The target is the BRCT domain of DNA ligase from Mycobacterium leprae.

Target sequence: SVLPTCEGLTIVVTGSLAGFSRDDAKEAIVARGGKVAGSVSKKIAYVVVGDLPGYKYDKAVELGVPILNEDGFRLLLEQGPPVQQVVD

Starting nanobody, numbered sequentially along the chain: QVQLQESGGGLVQAGGSLRLSCAKSGRTLSPYDMGWFRQAPGKEREFVAAIRWSDGSTNYADSVKGRFTILRDKGMNTAYLQMNSLEPEDTAVYYCAAIILVGRTGLYRPFWGQGTQVTVSS

This is the structural model for those sequences.
């Protein structure tokens, strides 16, 4: 029983994550009400990126789709979408 | 506070070469990549090349592989795009980008330069 922190979100996962297998990442998203897609489009809520550089990462930058590293993915799973971005 | 200063654009004949430069100012303690995107009139902006600042690994759009090379100079805090065998289809405004991990949210944010025009005549 997990909180539905990904409800209504479609997420692309690309590259290798240190703490998740590809299947673990998919299961974590689905368990929280989300969907996993294989392609980046403007309808994607987040692209989760393990390794750089890669075409899906570059496509997300082109389209203005928010990009999360693995730590950001863990926060998304735990707390849901960020309320406010902090600029360093 | 991050600012990108692009240079090196211009007019060149088909088959020619140009080298674009992008100097990044501002201190960045977070991991980041630098890259180049381009936009031709009436078209969407498209990815060209990127380089990971930490280890120098690169990625290229298929349309430029073998012709363009992205390079970095960490001492000068500058990325370069060496463009060889230019074709009229390469005509575009070329934008430098720094894609930086921002804050505690784990989000990457792009910072863009103003763009530099590259025109390739036949």
């Amino acid at each position: 029983s997990v909180l539905p922190t990904c409800e209504g979100l479609t997420i692309v996962v690309t590259g290798s994550l240190a703490g998740f297998s590809r299947d673990d990442a998919k299961e974590a998203i689905v368990a929280r009400g989300g969907k996993v897609a294989g392609s980046v489009s403007k309808k994607i809520a987040y692209v989760v990126v393990g390794d750089l550089p890669g075409y899906k990462y570059d496509k997300a930058v082109e389209l203005g789709v928010p990009i999360l590293n693995e730590d950001g993915f863990r926060l998304l799973l735990e707390q849901g979408p960020p309320v406010q971005q902090v600029v360093d | 506070q991050v600012q990108l200063q692009e240079s090196g654009g211009g007019l060149v004949q088909a088959g020619g070469s140009l080298r674009l430069s992008c100097a990044k100012s501002g201190r960045t303690l977070s991991p980041y990549d630098m890259g180049w995107f381009r936009q031709a009139p009436g078209k969407e902006r498209e990815f060209v090349a990127a380089i990971r600042w930490s280890d120098g690994s690169t990625n290229y759009a298929d349309s430029v592989k073998g012709r363009f090379t992205i390079l970095r100079d960490k001492g000068m805090n500058t990325a370069y795009l060496q463009m060889n065998s230019l074709e009229p289809e390469d005509t575009a405004v070329y934008y430098c980008a720094a894609i930086i991990l921002v804050g505690r949210t784990g989000l990457y944010r792009p910072f863009w330069g103003q763009g530099t025009q590259v025109t390739v005549s036949s």

All structures and binding outcomes here were computed, and none was tested experimentally.

## Trial 1: positions 103 and 107

The binder's CDR3 received Gly103→Asn and Leu107→Ile, and predicted binding was far weaker than for the starting design, which remained the reference. Gly103 had made no consistent contact, while Leu107 had rested against target Leu68. The variant could not be placed reliably on the target, so its contacts offered no explanation.

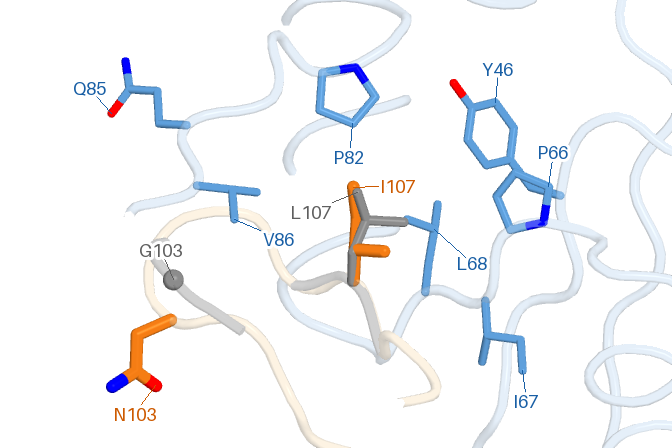
Leu107→Ile and Gly103→Asn with target Ile67, Leu68 and Pro82, showing old side chains in gray, new ones in orange and target residues in blue. Dashes in these pictures mark polar contacts in a single prediction; the description keeps to bonds found in a majority of the models.

## Trial 2: positions 52 and 107

With Arg52→Tyr in CDR2 and Leu107→Gln in CDR3, the binder outperformed the reference in silico. Arg52 had only grazed target Asp51 and Leu52, whereas Tyr52 lay against target Pro53 and Tyr57 and hydrogen-bonded to Asp58. Gln107 preserved the contact with target Leu68. Tyrosine offers both a ring for packing and a hydroxyl for bonding, which plausibly suited this patch, although neither replacement was tested alone. Both entered the new reference.

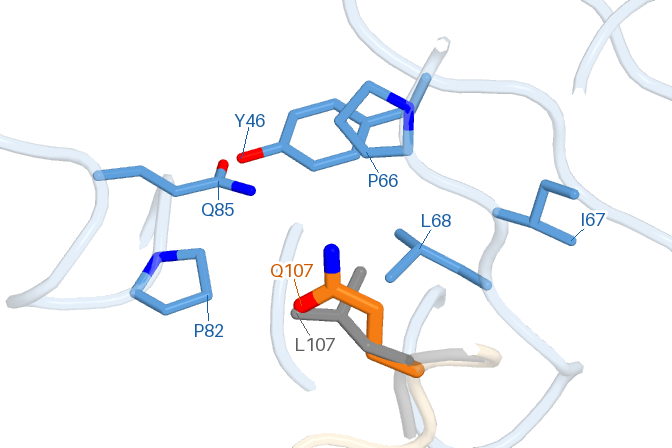
Leu107→Gln beside target Pro66, Ile67 and Leu68.

## Trial 3: positions 108 and 110

Tyr108→Asp and Pro110→Leu, both in CDR3, were predicted to be severely damaging and were discarded. Tyr108 had covered the target loop from Ile67 to Asn69, with a backbone hydrogen bond to Ile67, and Pro110 had brushed target Val61. No dependable complex emerged. A short, charged aspartate would probably be a poor substitute for a ring lying on largely nonpolar residues.

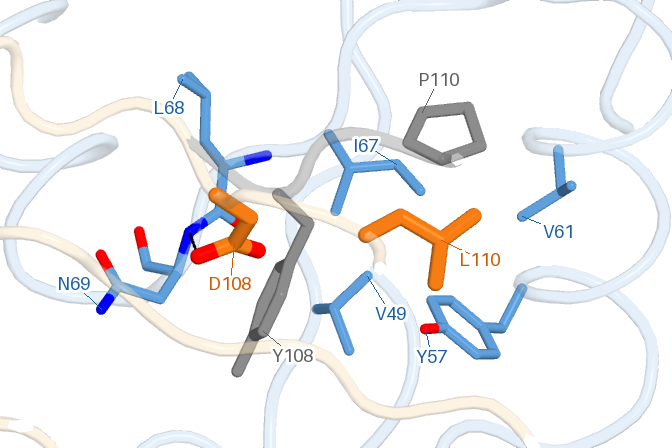
Tyr108→Asp and Pro110→Leu with target Val61, Ile67, Leu68 and Asn69.

## Trial 4: positions 33 and 52

Combining Asp33→Glu in CDR1 with Tyr52→Met in CDR2 gave a design far inferior by the score, so the reference stood. Asp33 had packed against and hydrogen-bonded to target Tyr57, and Tyr52 had engaged target Pro53, Tyr57 and Asp58. The variant's placement was uncertain. Methionine lacks the ring and hydroxyl, and the longer glutamate may have overshot its partner.

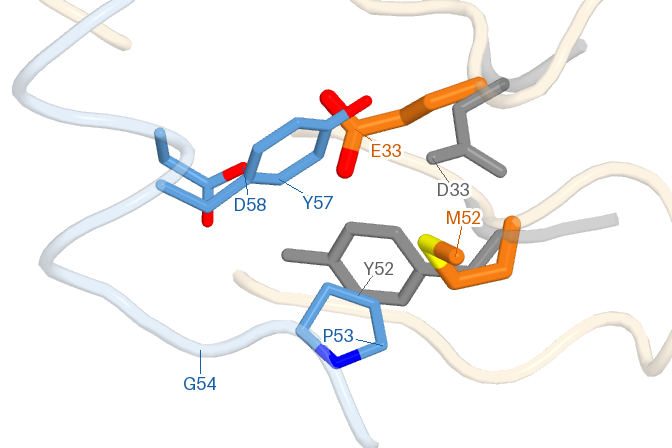
Tyr52→Met and Asp33→Glu overlaid on the reference pose, near target Pro53, Tyr57 and Asp58.

## Trial 5: positions 33 and 101

A variant carrying Asp33→Tyr in CDR1 and Leu101→Phe in CDR3 was predicted to bind much worse and was dropped. In the reference, Asp33 bonded to target Tyr57 and Leu101 lightly touched target Asn69. The larger rings may have been hard to accommodate, but there was no trustworthy model to confirm this.

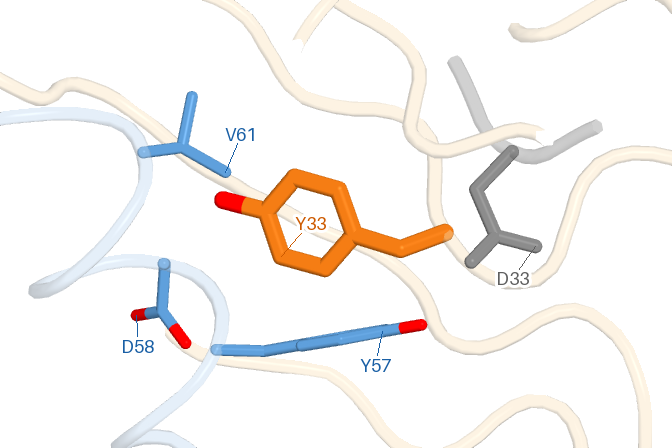
Asp33→Tyr beside target Tyr57, Asp58 and Val61.

## Trial 6: positions 101 and 105

The CDR3 replacements Leu101→Arg and Thr105→Ser underperformed badly in silico, and neither was kept. Leu101 had only skimmed target Asn69, as Thr105 had target Leu68, Gly72, Leu75 and Pro82. The variant had no convincing position on the target, and such faint contacts did not account for so large a loss.

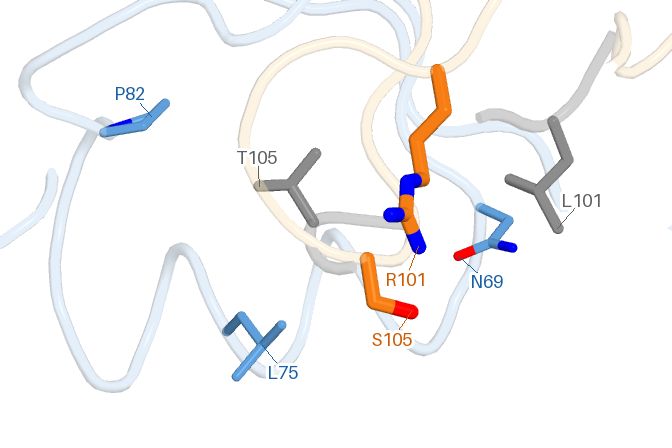
Thr105→Ser and Leu101→Arg with target Asn69, Leu75 and Pro82.

## Trial 7: positions 99 and 108

After Ile99→Pro and Tyr108→Phe in CDR3, predicted binding was much weaker, leaving the reference unchanged. Ile99 had sat against Tyr57 and Val61 on a target helix, and Tyr108 along the target's Ile67 loop. The new complex could not be modelled with confidence. Phenylalanine removes only a hydroxyl, whereas proline constrains the backbone and might have distorted CDR3, but their effects were not separated.

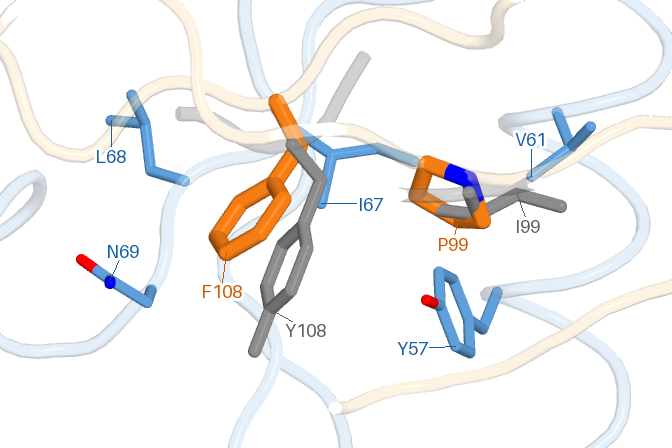
Tyr108→Phe and Ile99→Pro with target Tyr57, Val61 and Ile67.

## Trial 8: positions 99 and 106

Ile99→Val and Gly106→Ala, again in CDR3, were inferior by the score and were set aside. Val99 still met target Tyr57 and Val61. Ala106 retained glycine's backbone hydrogen bond to target Asn69 and added contact with Asp71. Since no partner was lost, the contacts left the decline unexplained, though the smaller valine may have filled its space less well.

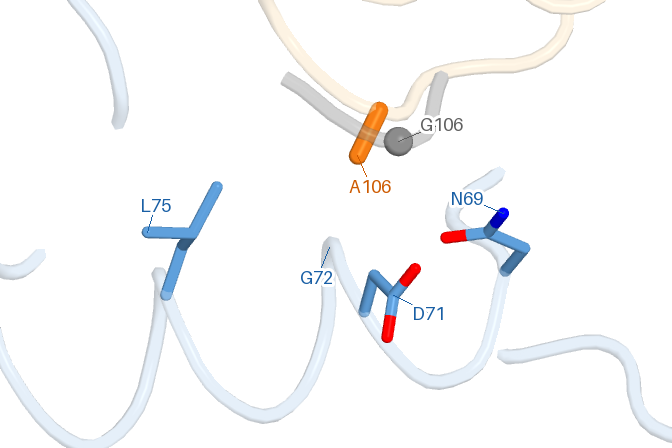
Gly106→Ala near target Asn69, Asp71, Gly72 and Leu75.

## Trial 9: positions 53 and 109

Trp53→Met in CDR2 and Arg109→Gln in CDR3 were together predicted to be advantageous, and this design became the reference. Neither position made lasting contact with the target before or after. Elsewhere, binder Leu101 settled against target Asn69, while binder Asp33 lost its packing against target Tyr57 but kept the hydrogen bond. The benefit may therefore have been indirect, through small adjustments of the loops.

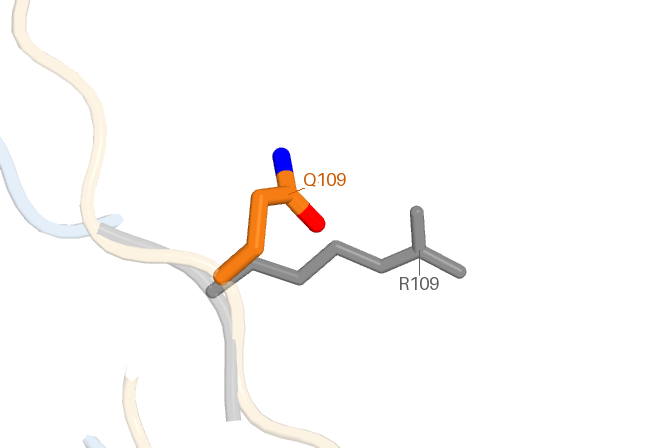
Arg109→Gln, with no target residue near enough to show.

## Trial 10: positions 33 and 110

With Asp33→Asn in CDR1 and Pro110→Ser in CDR3, the design was predicted to bind far worse and was not retained. The binder shifted, and the hydrogen bond from position 33 to target Tyr57 gave way to a glancing contact. Ser110, like proline, only brushed target Val61. Asparagine is close to aspartate in size but uncharged, so the bond may have depended on the carboxylate being a stronger acceptor.

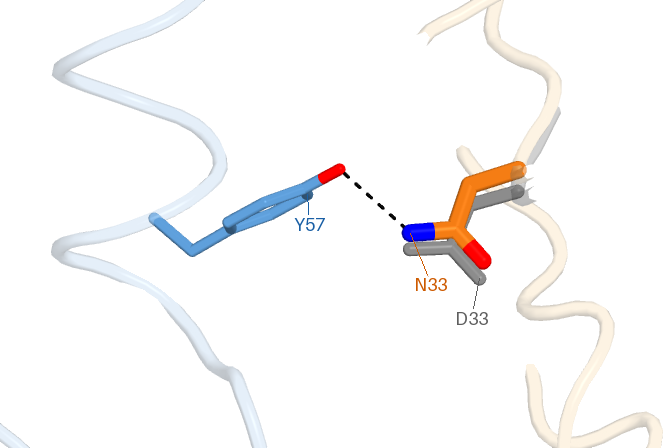
Asp33→Asn beside target Tyr57.

## Trial 11: positions 52 and 104

Pairing Tyr52→His in CDR2 with Arg104→Gln in CDR3 was predicted to be highly damaging, and the reference held. Tyr52 had contacted target Tyr57 and hydrogen-bonded to Asp58, but His52 found no steady partner as the binder moved. Position 104 stayed in marginal contact with target Leu75. Histidine, though aromatic, may have lacked tyrosine's reach.

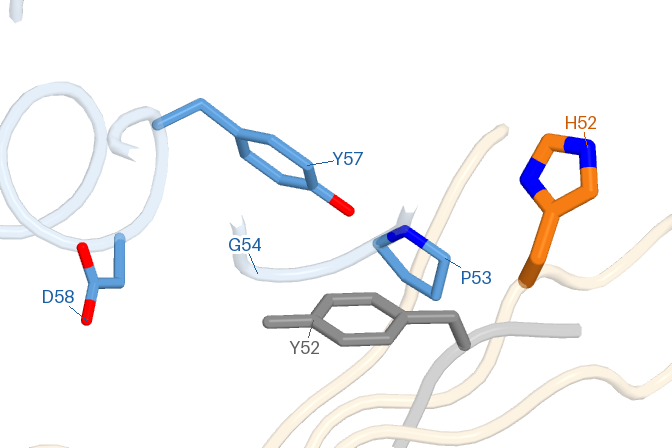
Tyr52→His with target Pro53, Gly54, Tyr57 and Asp58.

## Trial 12: positions 106 and 107

The adjacent CDR3 replacements Gly106→Ser and Gln107→Asp greatly underperformed in silico and were abandoned. Gly106 had bonded to the backbone of target Asn69, and Gln107 had leaned on target Leu68. No reliable arrangement was found for the variant. Leucine and glutamine had both served at binder position 107, so aspartate's charge may have been unwelcome beside a nonpolar partner.

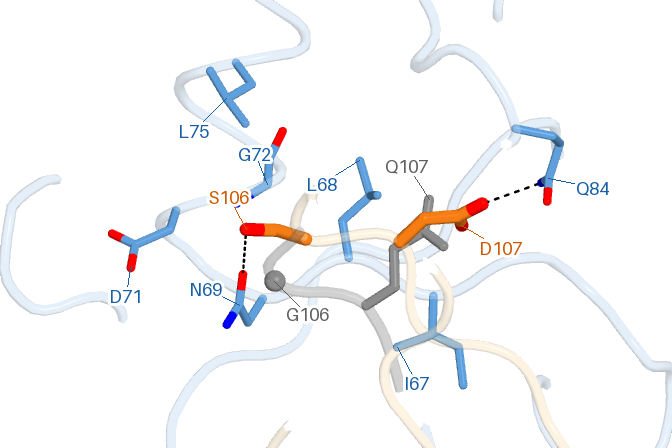
Gly106→Ser and Gln107→Asp near target Leu68, Asn69 and Asp71.

## Trial 13: positions 102 and 103

Val102→Ile and Gly103→Arg in CDR3 produced a design superior by the score, which took over as the reference. Neither the old nor the new residues consistently touched the target, so contacts did not explain the gain. Arginine might have restricted the loop's flexibility or complemented the target's acidic residues from a distance.

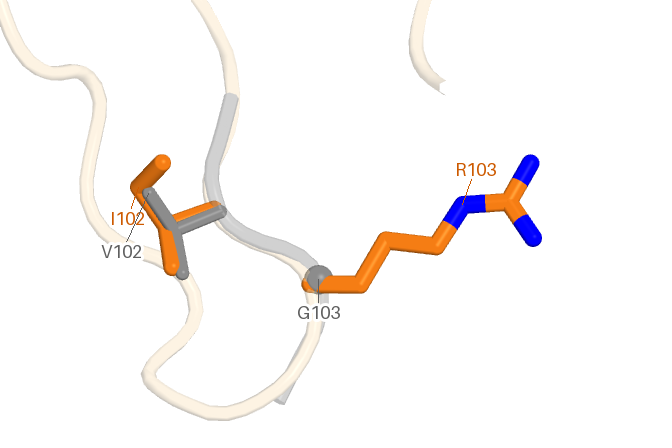
Val102→Ile and Gly103→Arg, with no target residue within drawing range.

## Trial 14: positions 55 and 106

When Asp55→Tyr in CDR2 accompanied Gly106→Glu in CDR3, predicted binding was far weaker, and both were rejected. Asp55 had just reached target Leu52, while Gly106 had supplied the backbone bond to target Asn69. The variant's binding geometry was unresolved. Glutamate could have been repelled by target Asp71, which alanine at this position had touched.

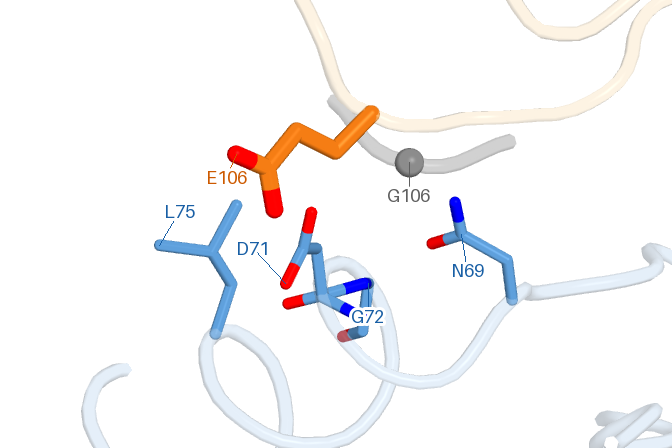
Gly106→Glu overlaid on the reference pose, near target Asn69, Asp71, Gly72 and Leu75.

## Trial 15: positions 50 and 108

Ala50→Asn in CDR2 plus Tyr108→Ile in CDR3 proved far inferior by the score and went no further. Ala50 had grazed target Asp58, and Asn50 added only a faint touch on Tyr57. Ile108 kept the backbone bond and contacts with target Ile67 and Asn69, but lost Tyr57 and Leu68. Binder Tyr52 and Asn59 also lost their hydrogen bonds to target Asp58, and binder Glu44 its salt bridge to target Lys42, suggesting a disturbance across the interface.

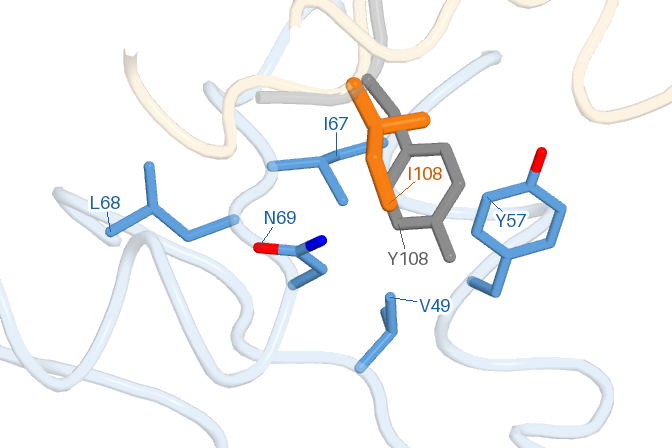
Tyr108→Ile among target Tyr57, Ile67, Leu68 and Asn69.

## Trial 16: positions 59 and 108

A design with Asn59→Phe in CDR2 and Tyr108→Ser in CDR3 was predicted to bind much worse, so the reference stayed. It yielded no credible complex, but chemistry suggested possible costs at both sites. Phenylalanine's side chain could not reproduce the hydrogen bond from Asn59 to target Asp58, and serine was probably too small to span target Tyr57 and the Ile67 loop as tyrosine had.

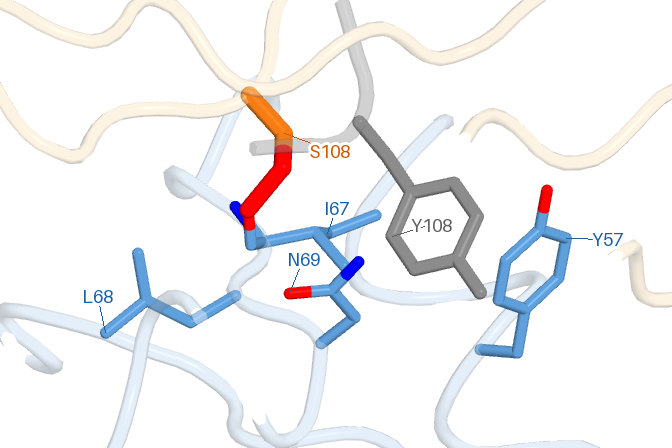
Tyr108→Ser with target Tyr57, Ile67, Leu68 and Asn69.

## Trial 17: positions 99 and 101

In CDR3, Ile99→Tyr and Leu101→Lys were predicted to be strongly damaging and were not adopted. Tyr99 kept the contacts with target Tyr57 and Val61 and also reached Ile67. Lys101 exchanged leucine's contact with target Asn69 for a backbone hydrogen bond to Asp88, the target's terminal residue. The binder changed position, so the new contacts may have come at the expense of the overall fit.

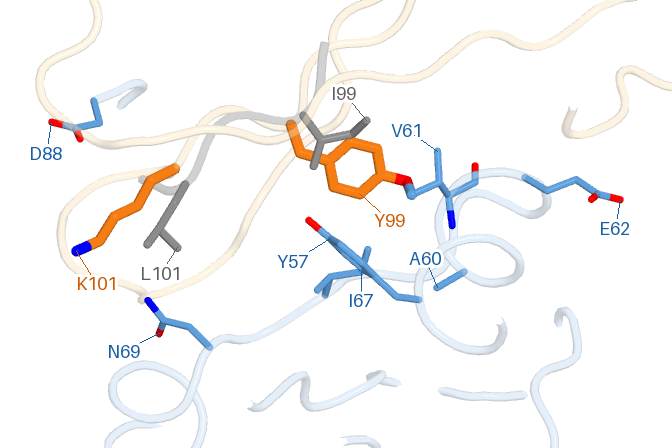
Ile99→Tyr and Leu101→Lys with target Tyr57, Val61, Ile67, Asn69 and Asp88.

## Trial 18: positions 106 and 108

Gly106→Met and Tyr108→Leu in CDR3 underperformed in silico and were left out. Met106 lay against target Asp71, Gly72 and Leu75 but lacked the backbone bond to Asn69. Leu108 held its bond and packing with target Ile67 while giving up Tyr57, Leu68 and Asn69. Binder Leu101 also lost target Asn69. The added packing apparently did not offset the reduced contact along this loop.

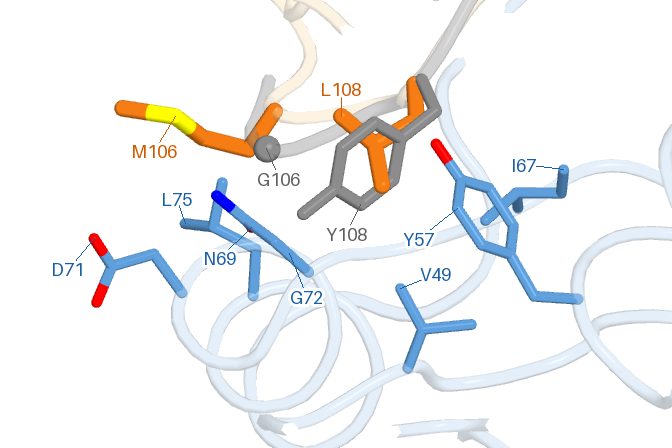
Tyr108→Leu and Gly106→Met with target Ile67, Asn69, Asp71, Gly72 and Leu75.

## The resulting design

The best design was the reference from trial 13, which was predicted to bind far better than the starting nanobody and had a confidently modelled interface. It carried Arg52→Tyr, Trp53→Met, Val102→Ile, Gly103→Arg, Leu107→Gln and Arg109→Gln.

Final sequence: QVQLQESGGGLVQAGGSLRLSCAKSGRTLSPYDMGWFRQAPGKEREFVAAIYMSDGSTNYADSVKGRFTILRDKGMNTAYLQMNSLEPEDTAVYYCAAIILIRRTGQYQPFWGQGTQVTVSS

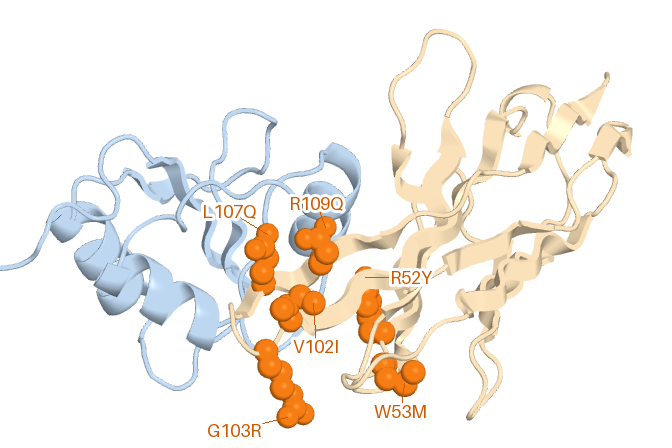
The whole final complex, with the target in pale blue, the binder in pale orange and side chains that differ from the start as orange spheres.

## What the predictions favored

Because replacements always came in pairs, preferences at single positions were inferred. Against the target helix bearing Tyr57, Asp58, Val61 and Glu62, the predictions favored specific hydrogen bonds beside nonpolar packing. On the binder, that meant aspartate at 33, tyrosine at 52, a hydrogen-bonding asparagine at 59 and isoleucine at 99, with Pro110 also meeting target Val61. The binder's framework, never varied, added Phe37, Phe47 and Trp112 against this helix, a bond from Arg45 to the backbone of target Glu62, and a salt bridge from Glu44 to target Lys42.

Along the target loop from Ile67 to Asn69, the predictions favored backbone hydrogen bonds from binder Gly106 and Tyr108, with the tyrosine ring also reaching the helix. Leucine at 101 and an uncharged glutamine or leucine at 107 completed the packing.

Every pair that replaced binder Asp33, Tyr52, Ile99, Leu101, Gly106 or Tyr108 weakened predicted binding, even when it added contacts, and pairs placing an acid at 106, 107 or 108 all brought large losses. The predictions favored leaving that core intact and exploring positions outside direct contact, such as 53, 102, 103 and 109, although those too needed checking.